The binder covered a surface of inosine/xanthosine triphosphatase made up of a loop and helix near the enzyme's N-terminus, a neighbouring strand, and a hollow lined with basic side chains and glycines.

Target sequence: MIIIGVGTKNPAKIEAVNQLIQNQSMDAIIRSFDVPSGISAMPMSDSETRQGAINRAKAVLQQDSEVTFGVGMEGGVSDIDGDMYLCNWAAAADRHGQLISAGGARILLPEVLAEGIRAGHELGDLADEYAQQKNVRTHGGTIGILTEGRITRTEMFLHILKLIEGMYAHRKTENS

Starting minibinder, 69 residues: MSKFKKIVVVIDLEKESMSVEAYDKDGEYDPAFSSDMSHSDDDDPPSLEEQQYYLNLFLKRLESLNKLQ

The predicted pose of the binder on its target:
């Protein structure tokens, strides 16, 4: 049985790890930790967002010696040619020095959201106001609002976690 | 083989929060399994409806961990 340490208390992100465990029939349990990301509360690039995920994964390993894998997940925004995209990253770290990270979907933000972020407002507040003004009744964060519930925040992070799990499994077959 | 001795669910309607406190076989608080469904990465905490959804998912996970003996 392995212990997966998750570097957040966010229930949507924890549920993503739980769904990975179920989907892969892993003999694993989850322990969650409130750890710092070491970056801005509103990451403004893929590089910063990825670093936050890495920092959380590593911090979990430092907090609990029983944890087998530390997992970090971070959301942010990224500018591509003047257009602002929602971006998401995850990372997993083990005690043997392995570190795997992967990025998720990029979703173009409506310009009204992008302008608010450039003005220093946080995406969550902007997205909720946007949803009210558009009569969108979907929960699940910005991605849920912008996709009319076709994709939830949990599903978005689960996809990234599947990438990481698959990449780790692939490395094991190369080393055996 | 139960990992936990006691699980306490707290619903505070005045604070609009739902949380779970986990205690191991020795009766010690387990902060790594304990959860606060009102927690958010942004300034907009989840509604009670969203918290209830996450609480139900947590309890479902708890059933698989406890393996009723």
């Amino acid at each position: 049985m392995i212990i997966i340490g998750v570097g957040t208390k966010n229930p949507a992100k924890i549920e993503a790890v739980n769904q990975l465990i179920q989907n892969q029939s892993m003999d694993a349990i989850i322990r969650s930790f409130d750890v710092p990301s070491g970056i801005s509360a509103m990451p403004m690039s893929d590089s910063e967002t990825r670093q936050g995920a890495i920092n959380r994964a590593k911090a979990v390993l430092q907090q609990d010696s029983e944890v087998t894998f530390g997992v970090g997940m971070e959301g942010g925004v990224s500018d591509i040619d003047g257009d602002m995209y929602l971006c998401n990253w995850a990372a997993a770290a083990d005690r043997h020095g392995q570190l795997i990270s992967a990025g998720g979907a990029r979703i173009l933000l409506p310009e009204v959201l992008a302008e608010g972020i450039r003005a220093g407002h946080e995406l969550g507040d902007l997205a909720d106001e946007y949803a009210q003004q558009k009569n969108v009744r979907t929960h699940g964060g910005t991605i849920g609002i912008l996709t009319e519930g076709r994709i939830t925040r949990t599903e978005m992070f689960l996809h990234i976690l599947k990438l990481i799990e698959g990449m780790y499994a692939h490395r094991k077959t190369e080393n055996s | 083989m139960s990992k936990f001795k006691k699980i306490v669910v707290v619903i505070d309607l005045e604070k609009e929060s739902m949380s779970v406190e986990a205690y191991d076989k020795d009766g010690e608080y387990d902060p790594a399994f304990s959860s606060d469904m009102s927690h958010s990465d942004d300034d907009d905490p989840p509604s009670l409806e969203e918290q209830q959804y996450y609480l139900n998912l947590f309890l479902k996970r708890l059933e698989s961990l406890n393996k009723l003996q």

All structures and binding outcomes described here were computed, and none was measured. Each mutant was made from the best design so far, called the reference, and compared with it. Substitutions always refer to the binder.

## Mutant 1: Arg61Tyr

With Arg61Tyr, the binder ranked above the starting design in predicted binding. The start had no reliable placement on the target, whereas Tyr61, on the binder's helix, hydrogen-bonded to the backbone of target Ile30. A rigid ring may have presented its hydroxyl to that strand more steadily than flexible arginine could present its donors. This mutant became the reference.

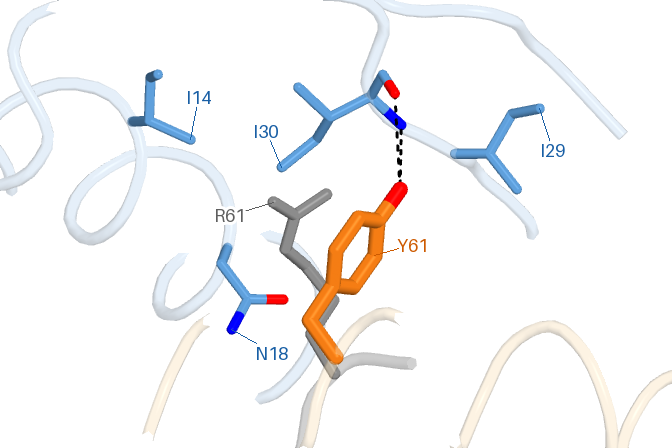
Arg61Tyr near target Asn18, Ile29 and Ile30, with the old side chain gray, the new one orange and target residues blue. Dashes in these pictures mark polar contacts in a single prediction; the description keeps to bonds found in a majority of the models.

## Mutant 2: Tyr61Phe

Tyr61Phe was a probable impairment to modelled binding. Phenylalanine kept the ring but lacked the hydroxyl that had bonded to the backbone of target Ile30, and the binder could no longer be placed with confidence. This suggested that aromatic bulk alone was insufficient, and Tyr61 stayed.

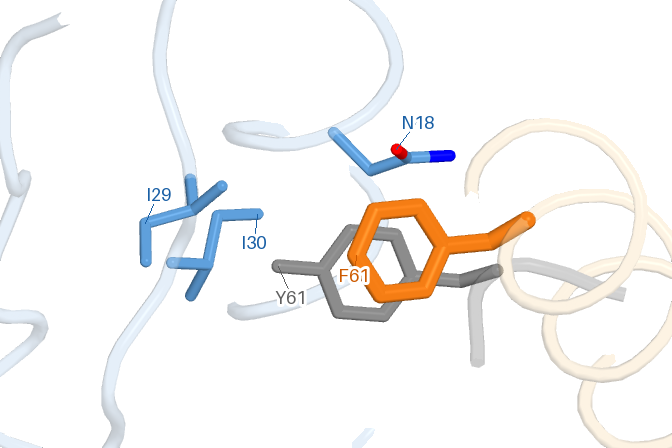
Tyr61Phe beside target Asn18, Ile29 and Ile30.

## Mutant 3: Asp41Leu

Predicted binding with Asp41Leu worsened sharply. In the binder's loop, Asp41 had hydrogen-bonded to target Thr8, despite lying near the like charge of target Asp34. The mutant gave no dependable complex. Leucine removed any repulsion but could not accept a hydrogen bond, probably a poor trade in such polar surroundings. Asp41 was retained.

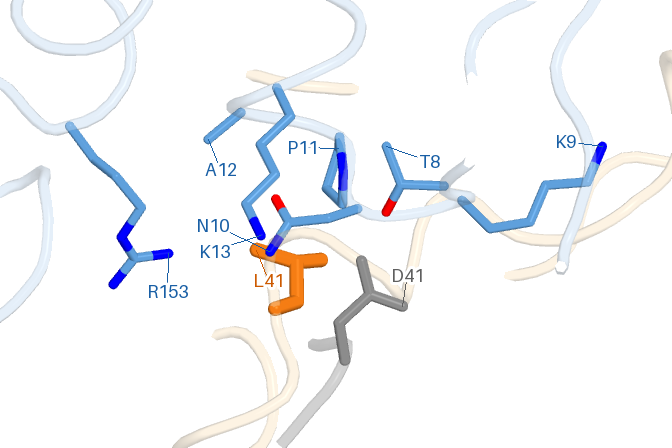
Asp41Leu laid onto the reference pose, with target Thr8, Asn10, Lys13 and Arg153.

## Mutant 4: Met37Tyr

The computed consequence of Met37Tyr for complex formation was a large loss. Loop residue Met37 had only grazed target Pro11, yet with tyrosine the binding mode became uncertain. So slight a contact did not explain the result, although the stiffer, bulkier ring may have fitted poorly. Met37 was kept.

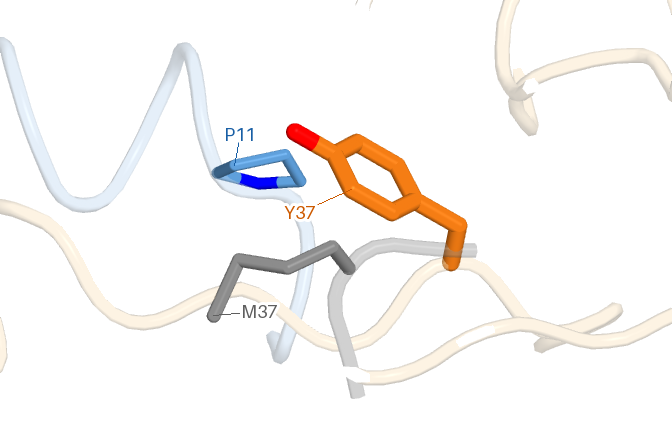
Met37Tyr next to target Pro11.

## Mutant 5: Ser35Ile

Relative to the reference, Ser35Ile strengthened the predicted association. Serine had merely brushed target Lys9 and Ile14, while isoleucine packed against both and against Pro11. Its branched hydrocarbon probably suited this nonpolar patch. Further along the loop, binder Asp41 gained packing and a salt bridge with target Arg56, and binder Asp42 paired with target Lys13. Ile35 was carried forward.

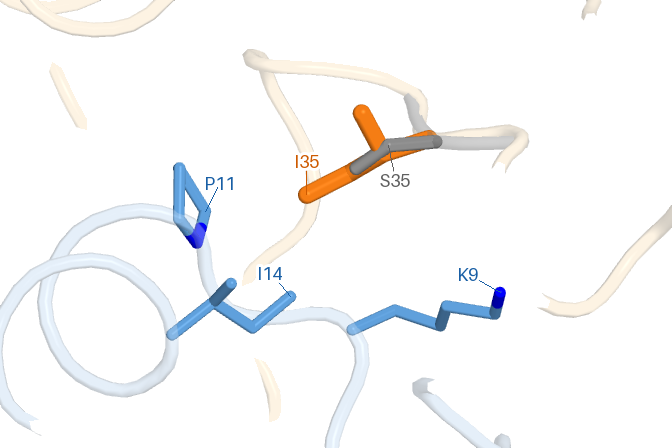
Ser35Ile with target Lys9, Pro11 and Ile14.

## Mutant 6: Phe58Tyr

The binder with Phe58Tyr was a stronger predicted hit than the reference. Phe58, on the helix, had made no consistent contact with the target, and tyrosine just reached target Ile14. The hydroxyl may have suited a partly exposed position, but this light touch hardly accounted for the gain. Tyr58 joined the reference.

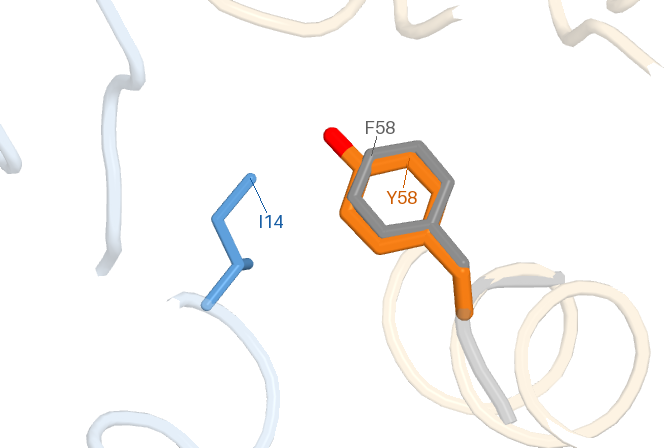
Phe58Tyr near target Ile14.

## Mutant 7: Asp44Asn/Tyr54Val

With Asp44Asn/Tyr54Val, the binder ranked far below the reference in predicted binding. In the loop, Asp44 had skimmed target Gly124, whereas asparagine settled against Gly124, Ala127, Asp128 and Gly141. On the helix, Tyr54 had covered target Pro11, Ala12 and Glu15 and hydrogen-bonded to Thr154, while valine reached only Pro11.

Binder Asp41 gained packing with target Asn10 but lost its salt bridge to Arg56. Binder Asp43 picked up target Gly141 and Thr142, and binder Ile35 left target Lys9. Losing the ring at position 54 plausibly outweighed the new loop contacts, but the substitutions were not separated. Neither was kept.

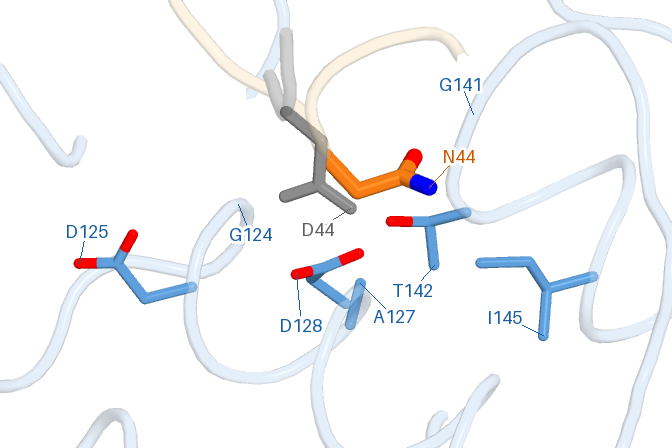
Asp44Asn among target Gly124, Ala127, Asp128 and Gly141.

## Mutant 8: Asp42Glu/Tyr61Ser

Asp42Glu/Tyr61Ser was modelled as a probable impairment. Asp42 had formed salt bridges with target Lys13 and Arg153 and a hydrogen bond to the Gly75 backbone. The longer glutamate kept Lys13 and Gly75, but lost Arg153 and approached the negative charge of target Glu74. Ser61 only brushed target Asn18, giving up tyrosine's packing against Asn18 and Ile30 and its bond to the strand. Binder Asp41 also lost target Arg56. Either substitution could have been responsible, and both were dropped.

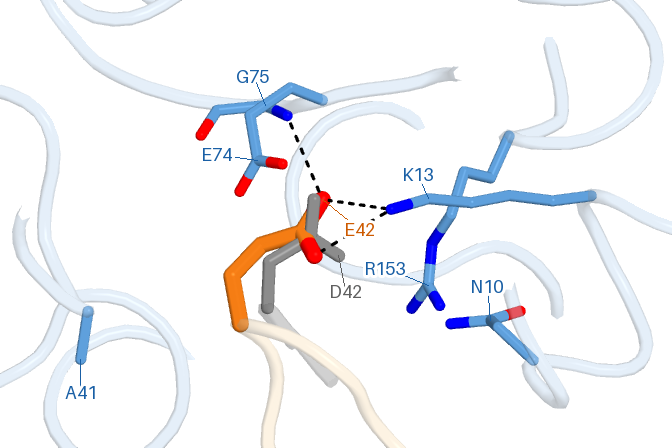
Asp42Glu with target Lys13, Glu74, Gly75 and Arg153.

## Mutant 9: Pro31Val

Computed binding with Pro31Val worsened greatly. Pro31 had hydrogen-bonded through its backbone to target Lys9, and the valine mutant had no trustworthy placement. Valine could offer the same carbonyl, so proline's ring probably mattered by holding the loop in shape. Pro31 remained.

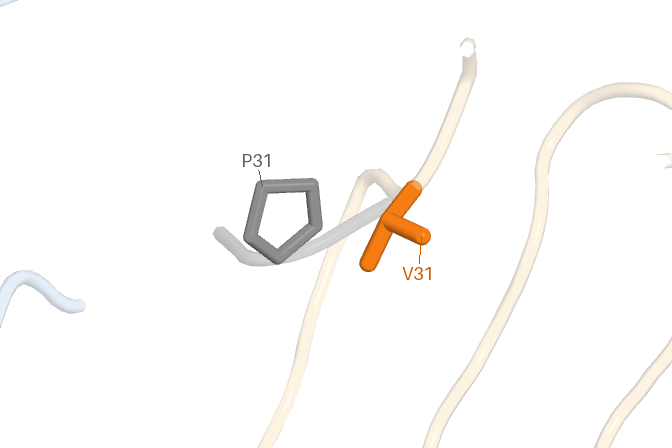
Pro31Val laid onto the reference pose, with no target residue close enough to be drawn.

## Mutant 10: Asp42Ser/Leu57Gln

Asp42Ser/Leu57Gln made no clear difference to predicted complex formation. Ser42 gave up the bonds to target Lys13, Arg153 and Gly75 and lay lightly against Glu122, suggesting that the loop had moved. Gln57 rested on target Glu15, as leucine had. Binder Ile35 lost packing with target Lys9 and Pro11, and binder Tyr54 with target Glu15. The contacts did not explain why these losses cost so little. The reference was unchanged.

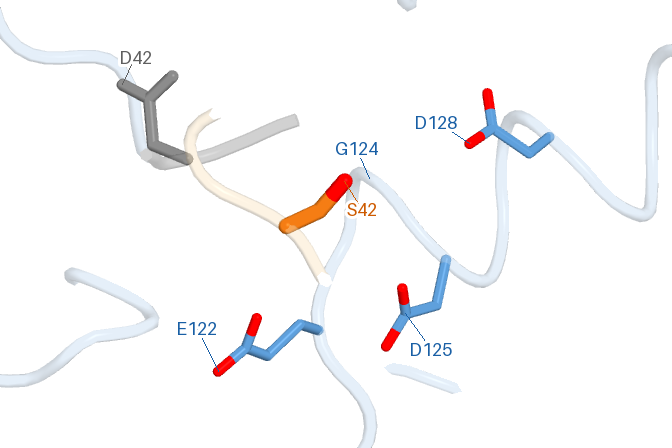
Asp42Ser, with the reference binder laid onto the new pose, near target Glu122, Gly124, Asp125 and Asp128.

## Mutant 11: Asp44Gly/Leu57His

Relative to the reference, Asp44Gly/Leu57His strengthened the modelled association. Gly44 grazed target Gly124 just as aspartate had, while His57 kept leucine's packing against target Glu15 and added a hydrogen bond to it. Binder His39 and Asp41 gained packing with target Asn10, and binder Asp43 with target Gly141. In exchange, binder Ile35 left target Lys9 and Pro11, and binder Asp41 lost its bridge to target Arg56.

Histidine may have been a better partner for the carboxylate, and glycine may have eased the loop's fit or removed charge near target Asp125 and Asp128. Neither could be credited alone, and both entered the reference.

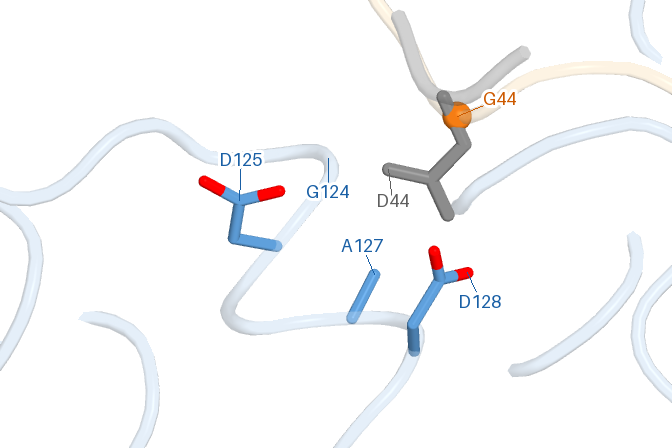
Asp44Gly beside target Gly124, Asp125, Ala127 and Asp128.

## Mutant 12: Leu65Val

With Leu65Val, the binder ranked alongside the reference in predicted binding. Both side chains leaned on target Ile29 from late in the helix, so the smaller hydrophobic residue apparently sufficed. Leu65 stayed.

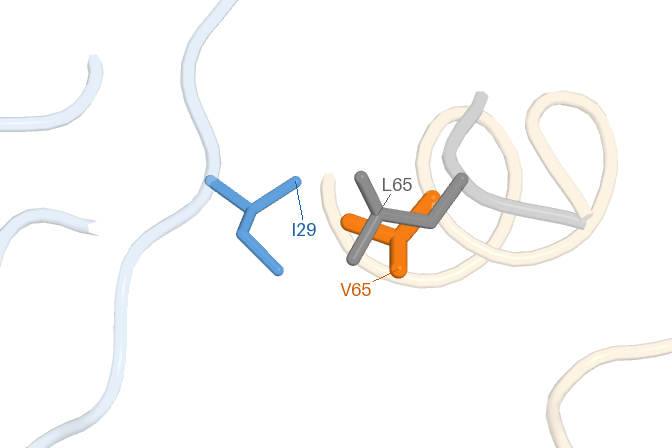
Leu65Val next to target Ile29.

## Mutant 13: Tyr54Phe

Tyr54Phe was a probable wash in the predictions. Both rings covered target Pro11, Ala12 and Glu15, although binder Asp43 lost its packing with target Thr142. In this reference Tyr54 no longer hydrogen-bonded to target Thr154, which may be why its hydroxyl seemed dispensable. Tyrosine was retained.

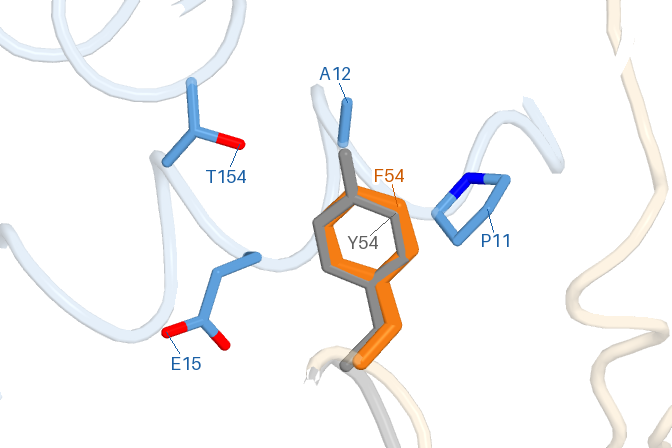
Tyr54Phe with target Pro11, Ala12, Glu15 and Thr154.

## Mutant 14: Leu68Lys

Predicted binding with Leu68Lys held. Leu68, at the helix's end, had no lasting target contact, and lysine made only glancing contact with target Asp27. No salt bridge appeared, so the opposite charges probably met too loosely to matter. The substitution was not adopted.

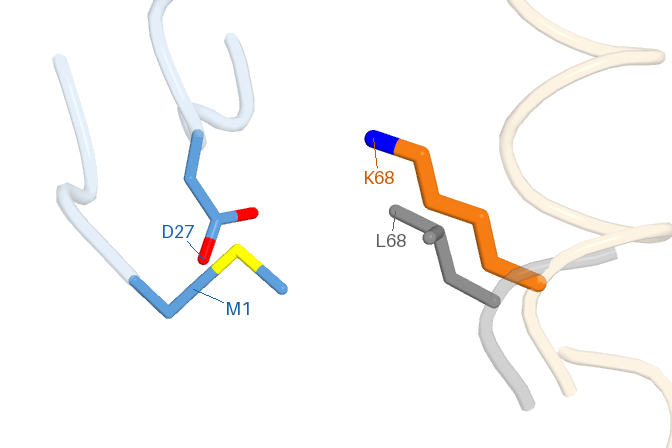
Leu68Lys near target Met1 and Asp27.

## Mutant 15: Ser34Trp

The binder with Ser34Trp was predicted to be a hit comparable to the reference. Position 34 kept its backbone hydrogen bond to target Lys9, and the indole added packing against that lysine. Binder Asp30 gained a salt bridge with target Arg31, while binder Asp43 lost packing with target Thr142. These changes may have offset one another, and Ser34 was kept.

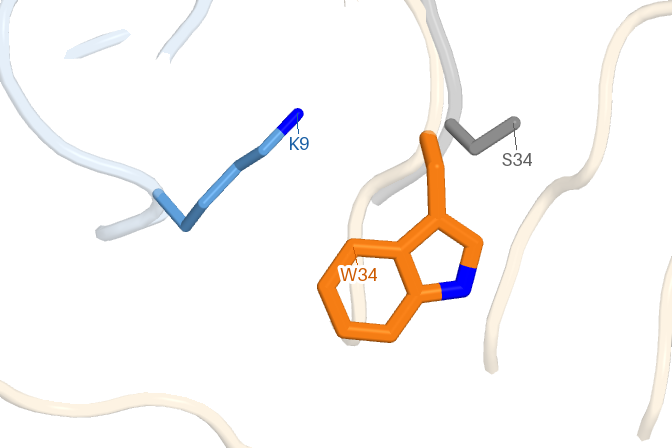
Ser34Trp beside target Lys9.

## The final design

The best design overall was mutant 11, carrying Ser35Ile/Asp44Gly/Leu57His/Phe58Tyr/Arg61Tyr. It ranked far above the start in predicted binding, and its interface was modelled with confidence.

Final sequence: MSKFKKIVVVIDLEKESMSVEAYDKDGEYDPAFSIDMSHSDDDGPPSLEEQQYYLNHYLKYLESLNKLQ

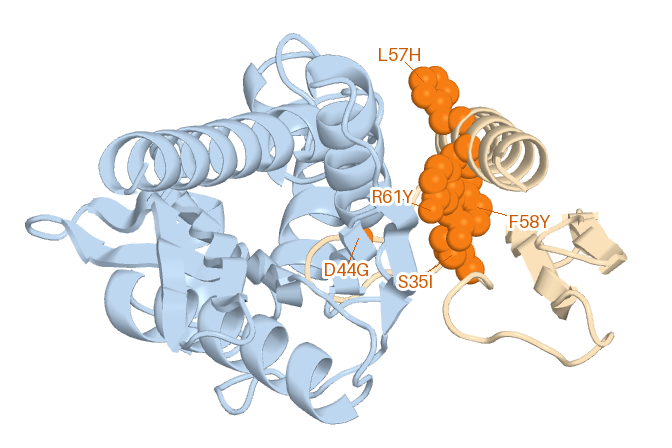
The whole final complex, with the target pale blue, the binder pale orange and side chains that differ from the start as orange spheres.

## What the predictions favored

Along the binder's helix, the predictions favored tyrosine at 61, with its hydroxyl on the backbone of target Ile30, and tyrosine at 58 against target Ile14. Position 54 accepted tyrosine or phenylalanine over target Pro11, Ala12 and Glu15, and position 65 took leucine or valine against target Ile29. His57, bonded to target Glu15, was favored in combination with Gly44.

In the loop, they favored proline at 31, isoleucine at 35 against target Ile14, methionine at 37 and aspartate at 41. Binder Asp41, Asp42 and Asp43 together met the basic hollow around target Lys13 and Arg153, although Asp42 was replaceable in one double mutant and Asp43 was never varied.

The changes to avoid were removing the hydroxyl at 61 and placing valine at 31, tyrosine at 37 or leucine at 41. Shrinking position 54 and lengthening position 42 were suspect, but were seen only in pairs. Extra bulk at 34 and a positive charge at 68 brought no predicted benefit.